# Reading a minibinder interface on SufU

Our target was SufU, a zinc-dependent sulfurtransferase, or possibly one domain of it.

Target sequence: MDDLYRELILDHYQHPHHHGEIPEADITYEDSNPLCGDKIRFDIKVKNGIVEDVRFNGKGCAISQASASMLSDELVGKSLDEIKKLDKQFILDMLGIPLGPTRIKCALLPLKVVKAGAYGITTWPDEEDED

The site took in SufU's N-terminal residue and first helix, the loop that follows, and a patch further along the chain. We began with a helical minibinder of 77 residues.

Starting binder: SLRREIKEHFERLRKAIKKLKTPRTLKIAKRFLKKWIEESKDDPDVADFFKRLLDLVEGGELTDERIDRIFDDFRRR

Its first helix lay against target Met1 and Tyr5 and reached Glu74, Asp93 and Gly96, while its second ran along the target from Met1 to His15. Every structure here was predicted, and every effect on binding was computed from those models, not measured. Mutations always refer to the binder.

## 1. His9→Glu + Lys15→Ile

Both positions sat in the first helix, where His9 grazed target Met1, Asp2 and Tyr5, and Lys15 formed a salt bridge with target Asp93. The modelled interaction got stronger, and both mutations were carried forward. Glu9 packed on Met1 and hydrogen-bonded to Tyr5, while Ile15 rested against Asp93. These contacts apparently outweighed both the lost salt bridge and Glu9's proximity to the like-charged Asp2.

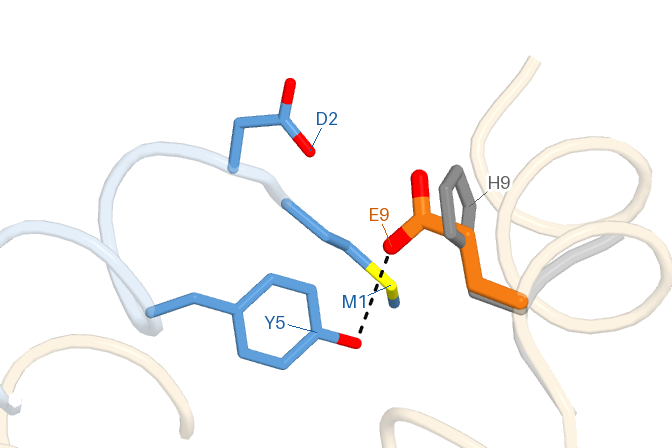
His9→Glu, with the old side chain in gray, the new one in orange, and target Met1, Asp2 and Tyr5 in blue. In every panel, a dashed line is a polar contact in that particular model; the text goes by what most predictions agree on, which may be fewer bonds.

## 2. Glu5→Leu + Arg12→Gln

Along the same helix, Glu5 hydrogen-bonded to the backbone of target Met1, and Arg12 lay on target Gly96, bonding to its backbone. Predicted affinity was lower than for the best design so far. Leu5 found no steady partner, and Gln12 touched target Tyr5 but not Gly96. Either loss could have been responsible.

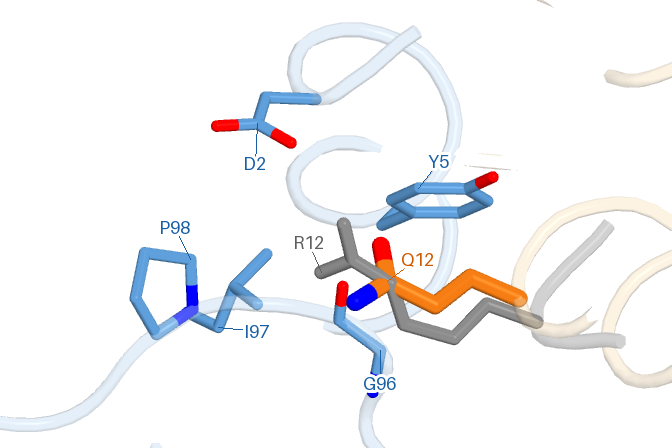
Arg12→Gln near target Asp2, Tyr5 and Gly96.

## 3. Arg12→Met

This candidate changed only the arginine that met target Gly96. The calculation showed no real preference, so Arg12 stayed. Methionine gave up the hydrogen bond but packed on target Asp93 and Gly96, suggesting that a long, flexible side chain could serve here without a charge.

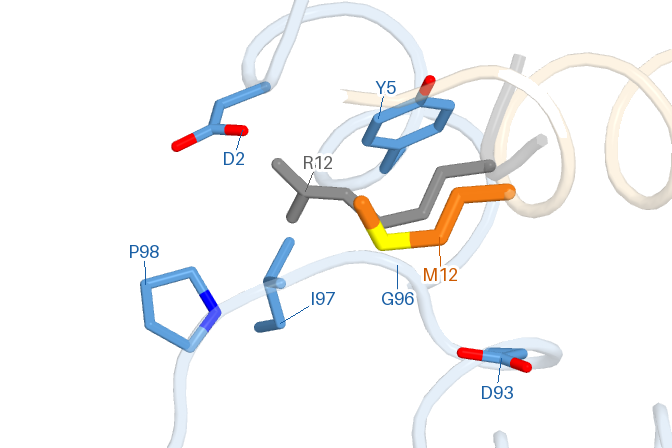
Arg12→Met near target Tyr5, Asp93 and Gly96.

## 4. Glu9→Asn + Phe32→His

Glu9 engaged target Met1 and Tyr5, and Phe32, in the second helix, lay across target Asp3, Leu4 and Glu7. Predicted affinity was about the same, and neither mutation was kept. Asn9 only brushed its neighbors, whereas His32 still packed on Asp3 and Leu4 and hydrogen-bonded to Glu7. A gain may have offset a loss.

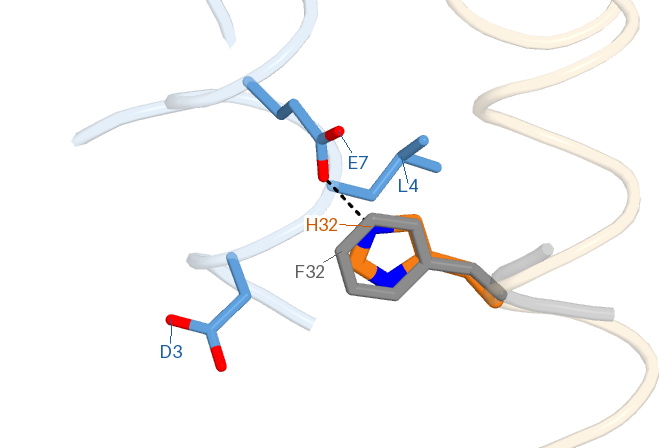
Phe32→His beside target Asp3, Leu4 and Glu7.

## 5. Leu20→Asp

Leu20, in the loop after the first helix, packed against target Leu8. The calculation strongly disfavored this candidate, and no reliable binding arrangement emerged. Placing a carboxylate against leucine would probably cost it water without offering a polar partner in return.

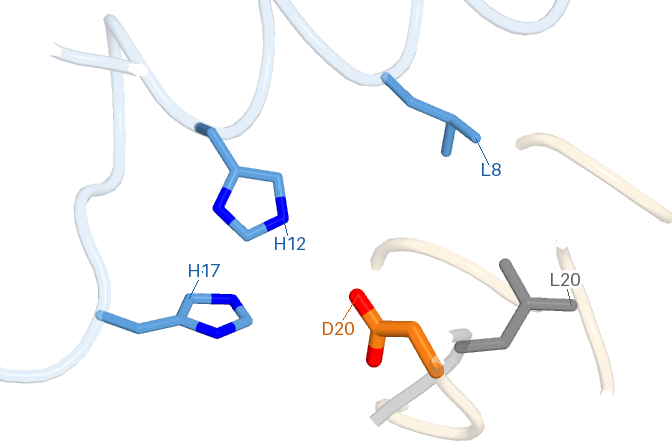
Leu20→Asp near target Leu8, His12 and His17.

## 6. Ile6→Met + Ile15→Lys

In the first helix, Ile6 touched target Met1 and Ile15 touched target Asp93. The modelled interaction weakened. Met6 made no lasting contact, and the restored lysine scarcely reached Asp93. Binder Glu5 and Glu9 also lost their hydrogen bonds, so the cost may have been spread along the helix.

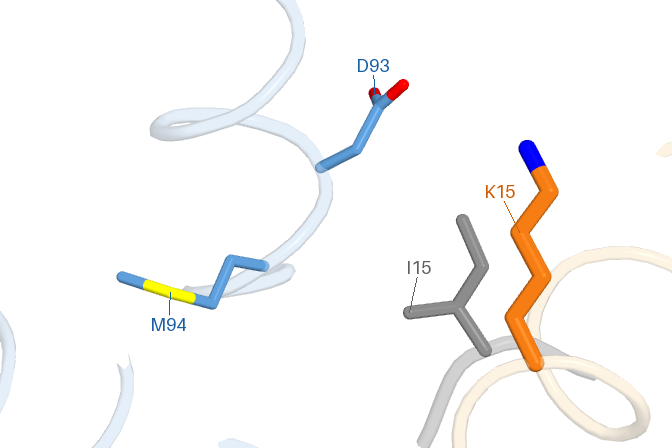
Ile15→Lys near target Asp93 and Met94.

## 7. Ile15→Glu + Phe50→Leu

Here the isoleucine against target Asp93 changed along with Phe50, which reached target Met1 from the third helix. Predicted affinity fell. Neither replacement held a steady contact. Asp93 plausibly repelled the glutamate, and leucine may have been too short to reach Met1.

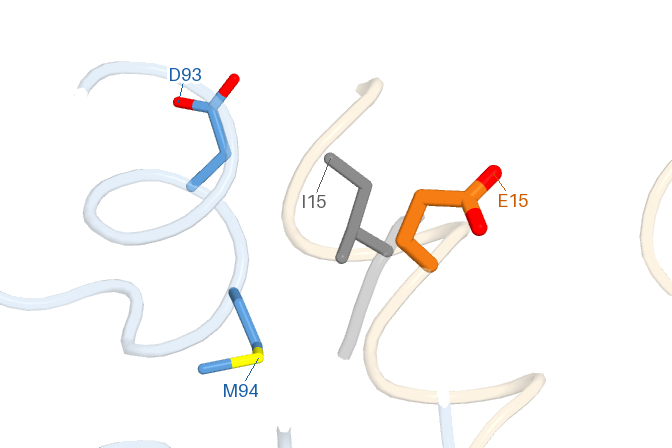
Ile15→Glu near target Asp93 and Met94.

## 8. Leu13→Glu

Leu13, midway along the first helix, packed on target Met1 and shared a hydrogen bond with target Tyr5 through its backbone. Predicted affinity was far lower, and the model could not place the binder with confidence. The likely problem was a charge introduced among nonpolar side chains, close to an already acidic stretch of SufU.

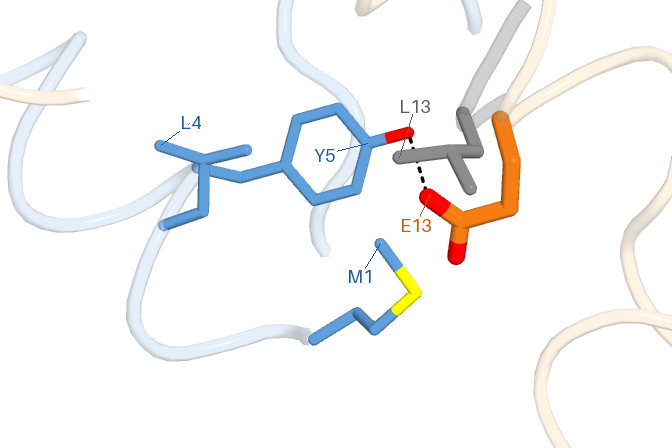
Leu13→Glu beside target Met1, Leu4 and Tyr5.

## 9. Glu5→Arg + Arg24→Glu

Glu5 bonded to the backbone of target Met1. Arg24, in the second helix, formed a salt bridge with target Asp11 and a hydrogen bond with target His15. This double charge reversal was heavily disfavored by the calculation, leaving the binder's position uncertain. Glutamate facing Asp11 would turn attraction into repulsion, although Arg5 may have contributed too.

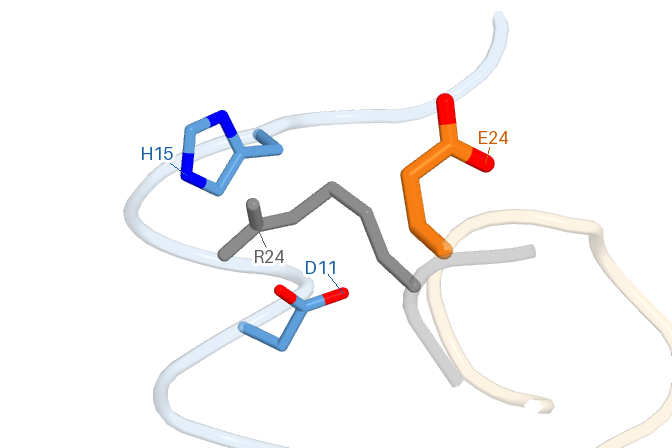
Arg24→Glu near target Asp11 and His15, with the variant laid onto the earlier design's pose.

## 10. Glu9→Asp + Lys21→Glu

Glu9 hydrogen-bonded to target Tyr5, and Lys21, in the loop, lightly touched target Asp73. The modelled interaction came out weaker. The shorter Asp9 still packed on target Met1 and sat near Asp2, but lost the bond to Tyr5. Glu21, meanwhile, brought a like charge close to Asp73. Both changes could have hurt.

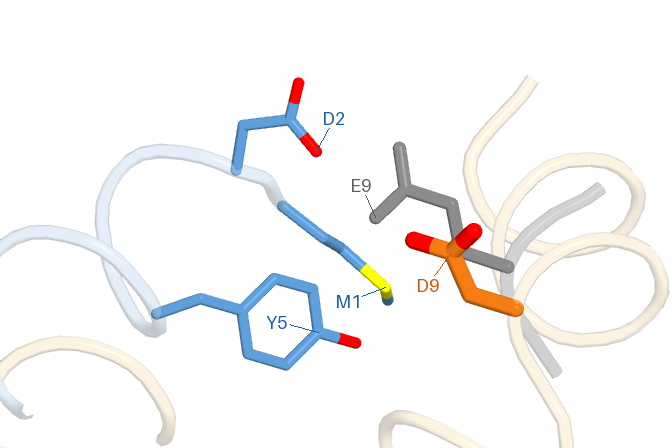
Glu9→Asp beside target Met1, Asp2 and Tyr5.

## 11. Leu13→Phe

We returned to the leucine that met target Met1 and Tyr5. Predicted affinity hardly moved, and leucine remained. Phe13 preserved both contacts and added target Leu4, while binder Phe50 lost touch with Met1. The position seemed to accept a larger nonpolar group without benefiting from it.

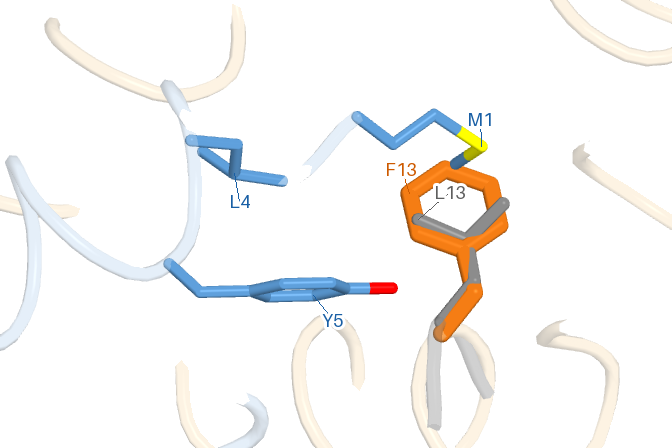
Leu13→Phe beside target Met1, Leu4 and Tyr5.

## 12. Leu13→Val + Phe32→Met

Leu13 packed on target Met1, and Phe32 covered target Asp3, Leu4 and Glu7. The modelled interaction became much weaker. Val13 kept Met1 but lost the backbone hydrogen bond with target Tyr5, and Met32 no longer touched Leu4. Together, the smaller valine and the missing ring may have left this nonpolar patch poorly filled.

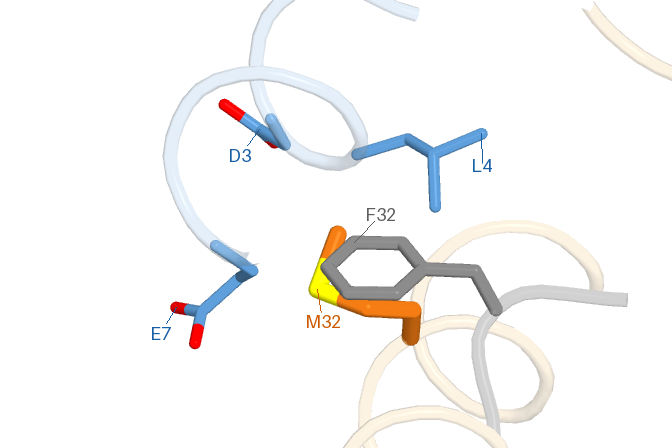
Phe32→Met beside target Asp3, Leu4 and Glu7.

## 13. Ala16→Asp

Ala16, in the first helix, presented its methyl group to target Tyr5. The calculation disfavored the mutation. Asp16 packed on Tyr5 and hydrogen-bonded to it, but binder Glu9 lost its own bond to that tyrosine and its packing on target Met1. The new bond thus seemed to displace an existing one, while putting a charge in a tight space.

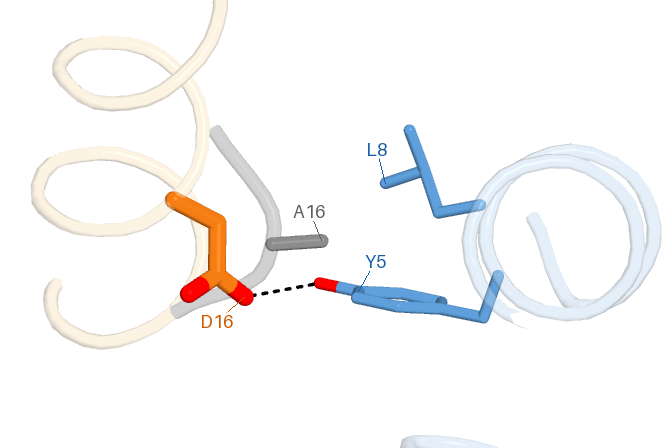
Ala16→Asp near target Tyr5 and Leu8.

## 14. Lys19→Leu + Phe32→His

Lys19, at the end of the first helix, formed a salt bridge with target Glu74 and touched target Met94. Phe32 lay on target Asp3, Leu4 and Glu7. Predicted affinity was much higher, and this became the best design so far.

Leu19 packed on target Asp73, Glu74 and Met94, and binder Ile15 now reached target Phe90 and Met94, suggesting a more continuous nonpolar surface. His32 again hydrogen-bonded to Glu7. Since neither mutation was tested alone, the credit belonged to the pair.

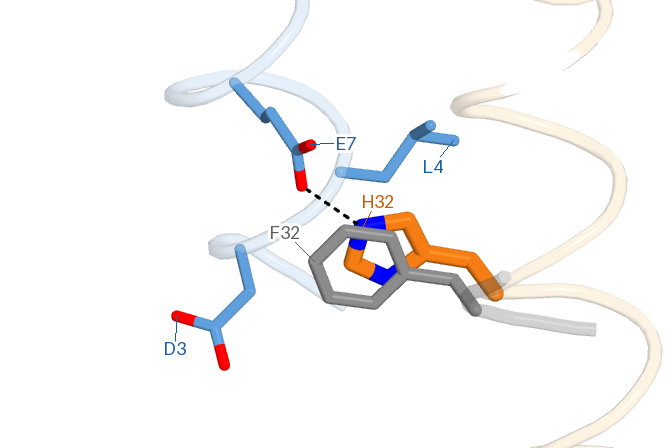
Phe32→His beside target Asp3, Leu4 and Glu7.

## 15. Ala16→Ser

The alanine facing target Tyr5 next acquired a hydroxyl group. The modelled interaction strengthened, and Ser16 was carried forward. Serine packed on Tyr5 just as alanine had, so the contacts did not explain the gain. Being small and uncharged may have let it fit where aspartate had caused trouble.

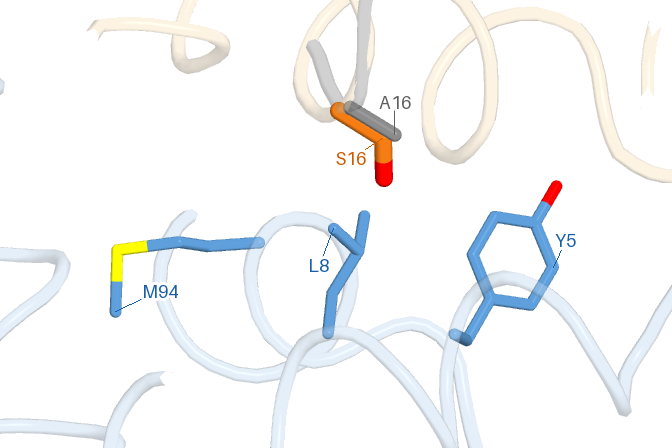
Ala16→Ser near target Tyr5, Leu8 and Met94.

## 16. Ser16→Phe

This candidate replaced that serine, still against target Tyr5, with an aromatic residue. Predicted affinity dropped sharply. Phe16 touched both Tyr5 and target Leu8, but binder Leu13 lost its backbone hydrogen bond with Tyr5, and binder Glu9 slipped off target Met1. The ring probably wedged the helix out of position, despite adding a contact.

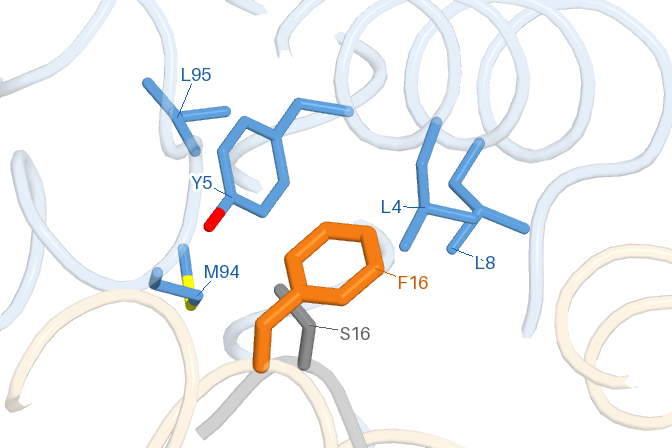
Ser16→Phe among target Leu4, Tyr5, Leu8 and Met94.

## 17. Asp72→Glu

Asp72, in the fourth helix, had no steady contact with SufU. The modelled interaction was essentially unchanged, and the mutation was not adopted. Glu72 made no lasting contact either, as one might expect of a conservative change away from the interface.

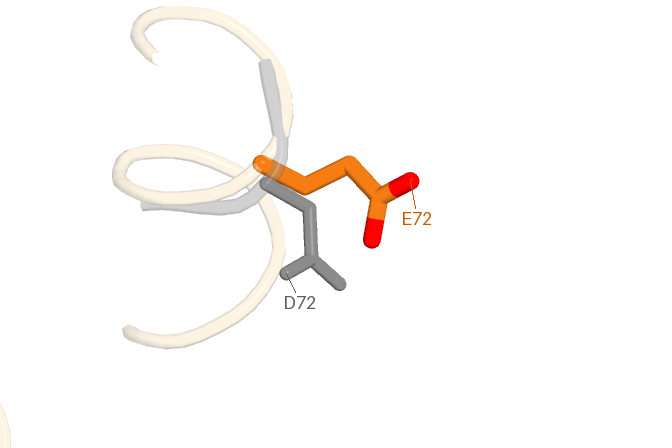
Asp72→Glu, with no target residue close enough to be drawn.

## 18. Glu11→Pro + Lys27→Arg

Glu11, in the first helix, just grazed target Asp93, and Lys27, in the second, had no regular target partner. The calculation rated this candidate about level with the best design so far, which stayed in place. Both replacements remained peripheral, though binder Glu5 lost its bond to target Met1 and binder Leu20 its contact with target Leu8. Proline usually strains a helix, so this result offered little reassurance about folding.

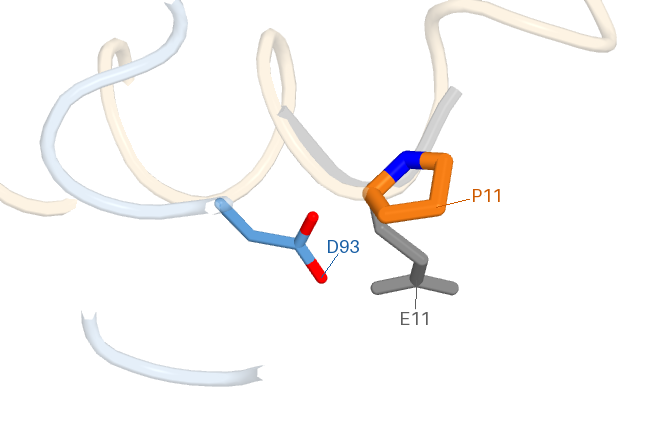
Glu11→Pro near target Asp93.

## 19. Arg12→Tyr + Ile15→Phe

Arg12 packed on target Tyr5, Asp93 and Gly96, bonding to the glycine's backbone, while Ile15 covered target Phe90, Asp93 and Met94. Predicted affinity was far lower. Tyr12 kept the packing but not the hydrogen bond, and Phe15 added target Glu74. Methionine had given up that same bond at little cost, so crowding by neighboring rings seemed a likelier cause, though the contacts alone did not show it.

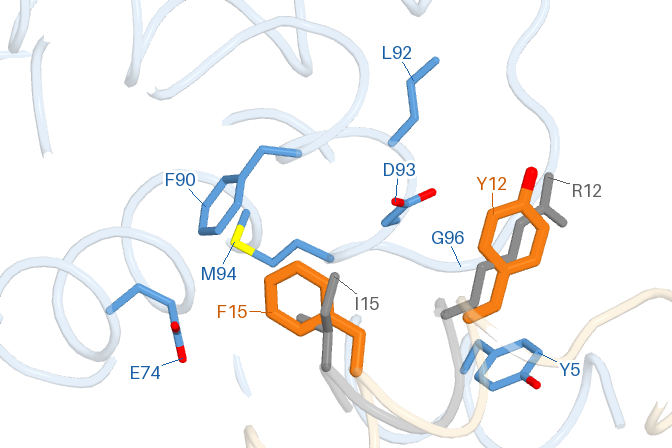
Arg12→Tyr + Ile15→Phe near target Tyr5, Glu74, Phe90, Asp93, Met94 and Gly96.

## What SufU wants from a binder

The best design overall came from candidate 15 and carried His9→Glu + Lys15→Ile + Ala16→Ser + Lys19→Leu + Phe32→His. The calculation favored it by a wide margin over the start, and its interface was predicted with confidence.

Final binder: SLRREIKEEFERLRISIKLLKTPRTLKIAKRHLKKWIEESKDDPDVADFFKRLLDLVEGGELTDERIDRIFDDFRRR

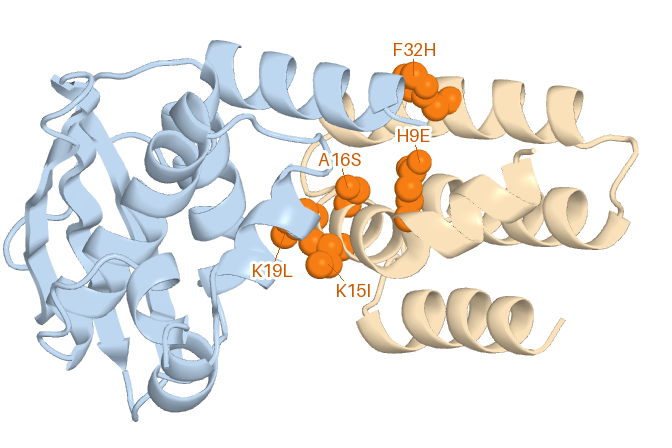
The final complex, with the target in pale blue, the binder in pale orange, and side chains that differ from the start as orange spheres.

The predictions favored a nonpolar center, with leucine or phenylalanine at binder position 13 against target Met1, and leucine at 20 against target Leu8. Binder Thr25, Ile28 and Trp36, never varied, added packing on target Met1, Leu4 and Leu8. Position 16, facing target Tyr5, did best small and uncharged, with serine ahead of alanine. Ile15 and Leu19 covered the patch around target Met94, though each arrived alongside another mutation.

Around that center, the favored design placed binder Glu9 at target Tyr5, Arg24 at target Asp11 and His15, and both Arg31 and His32 at target Glu7. Position 12, over target Gly96, accepted a long, flexible arginine or methionine.

Above all, the predictions argued against acidic residues at binder positions 13, 16 and 20, and against a large ring at 16. Less certainly, because the mutations came in pairs, they also disfavored glutamate facing SufU's aspartates from positions 15, 21 and 24, valine at 13 with methionine at 32, and aromatic rings at both 12 and 15.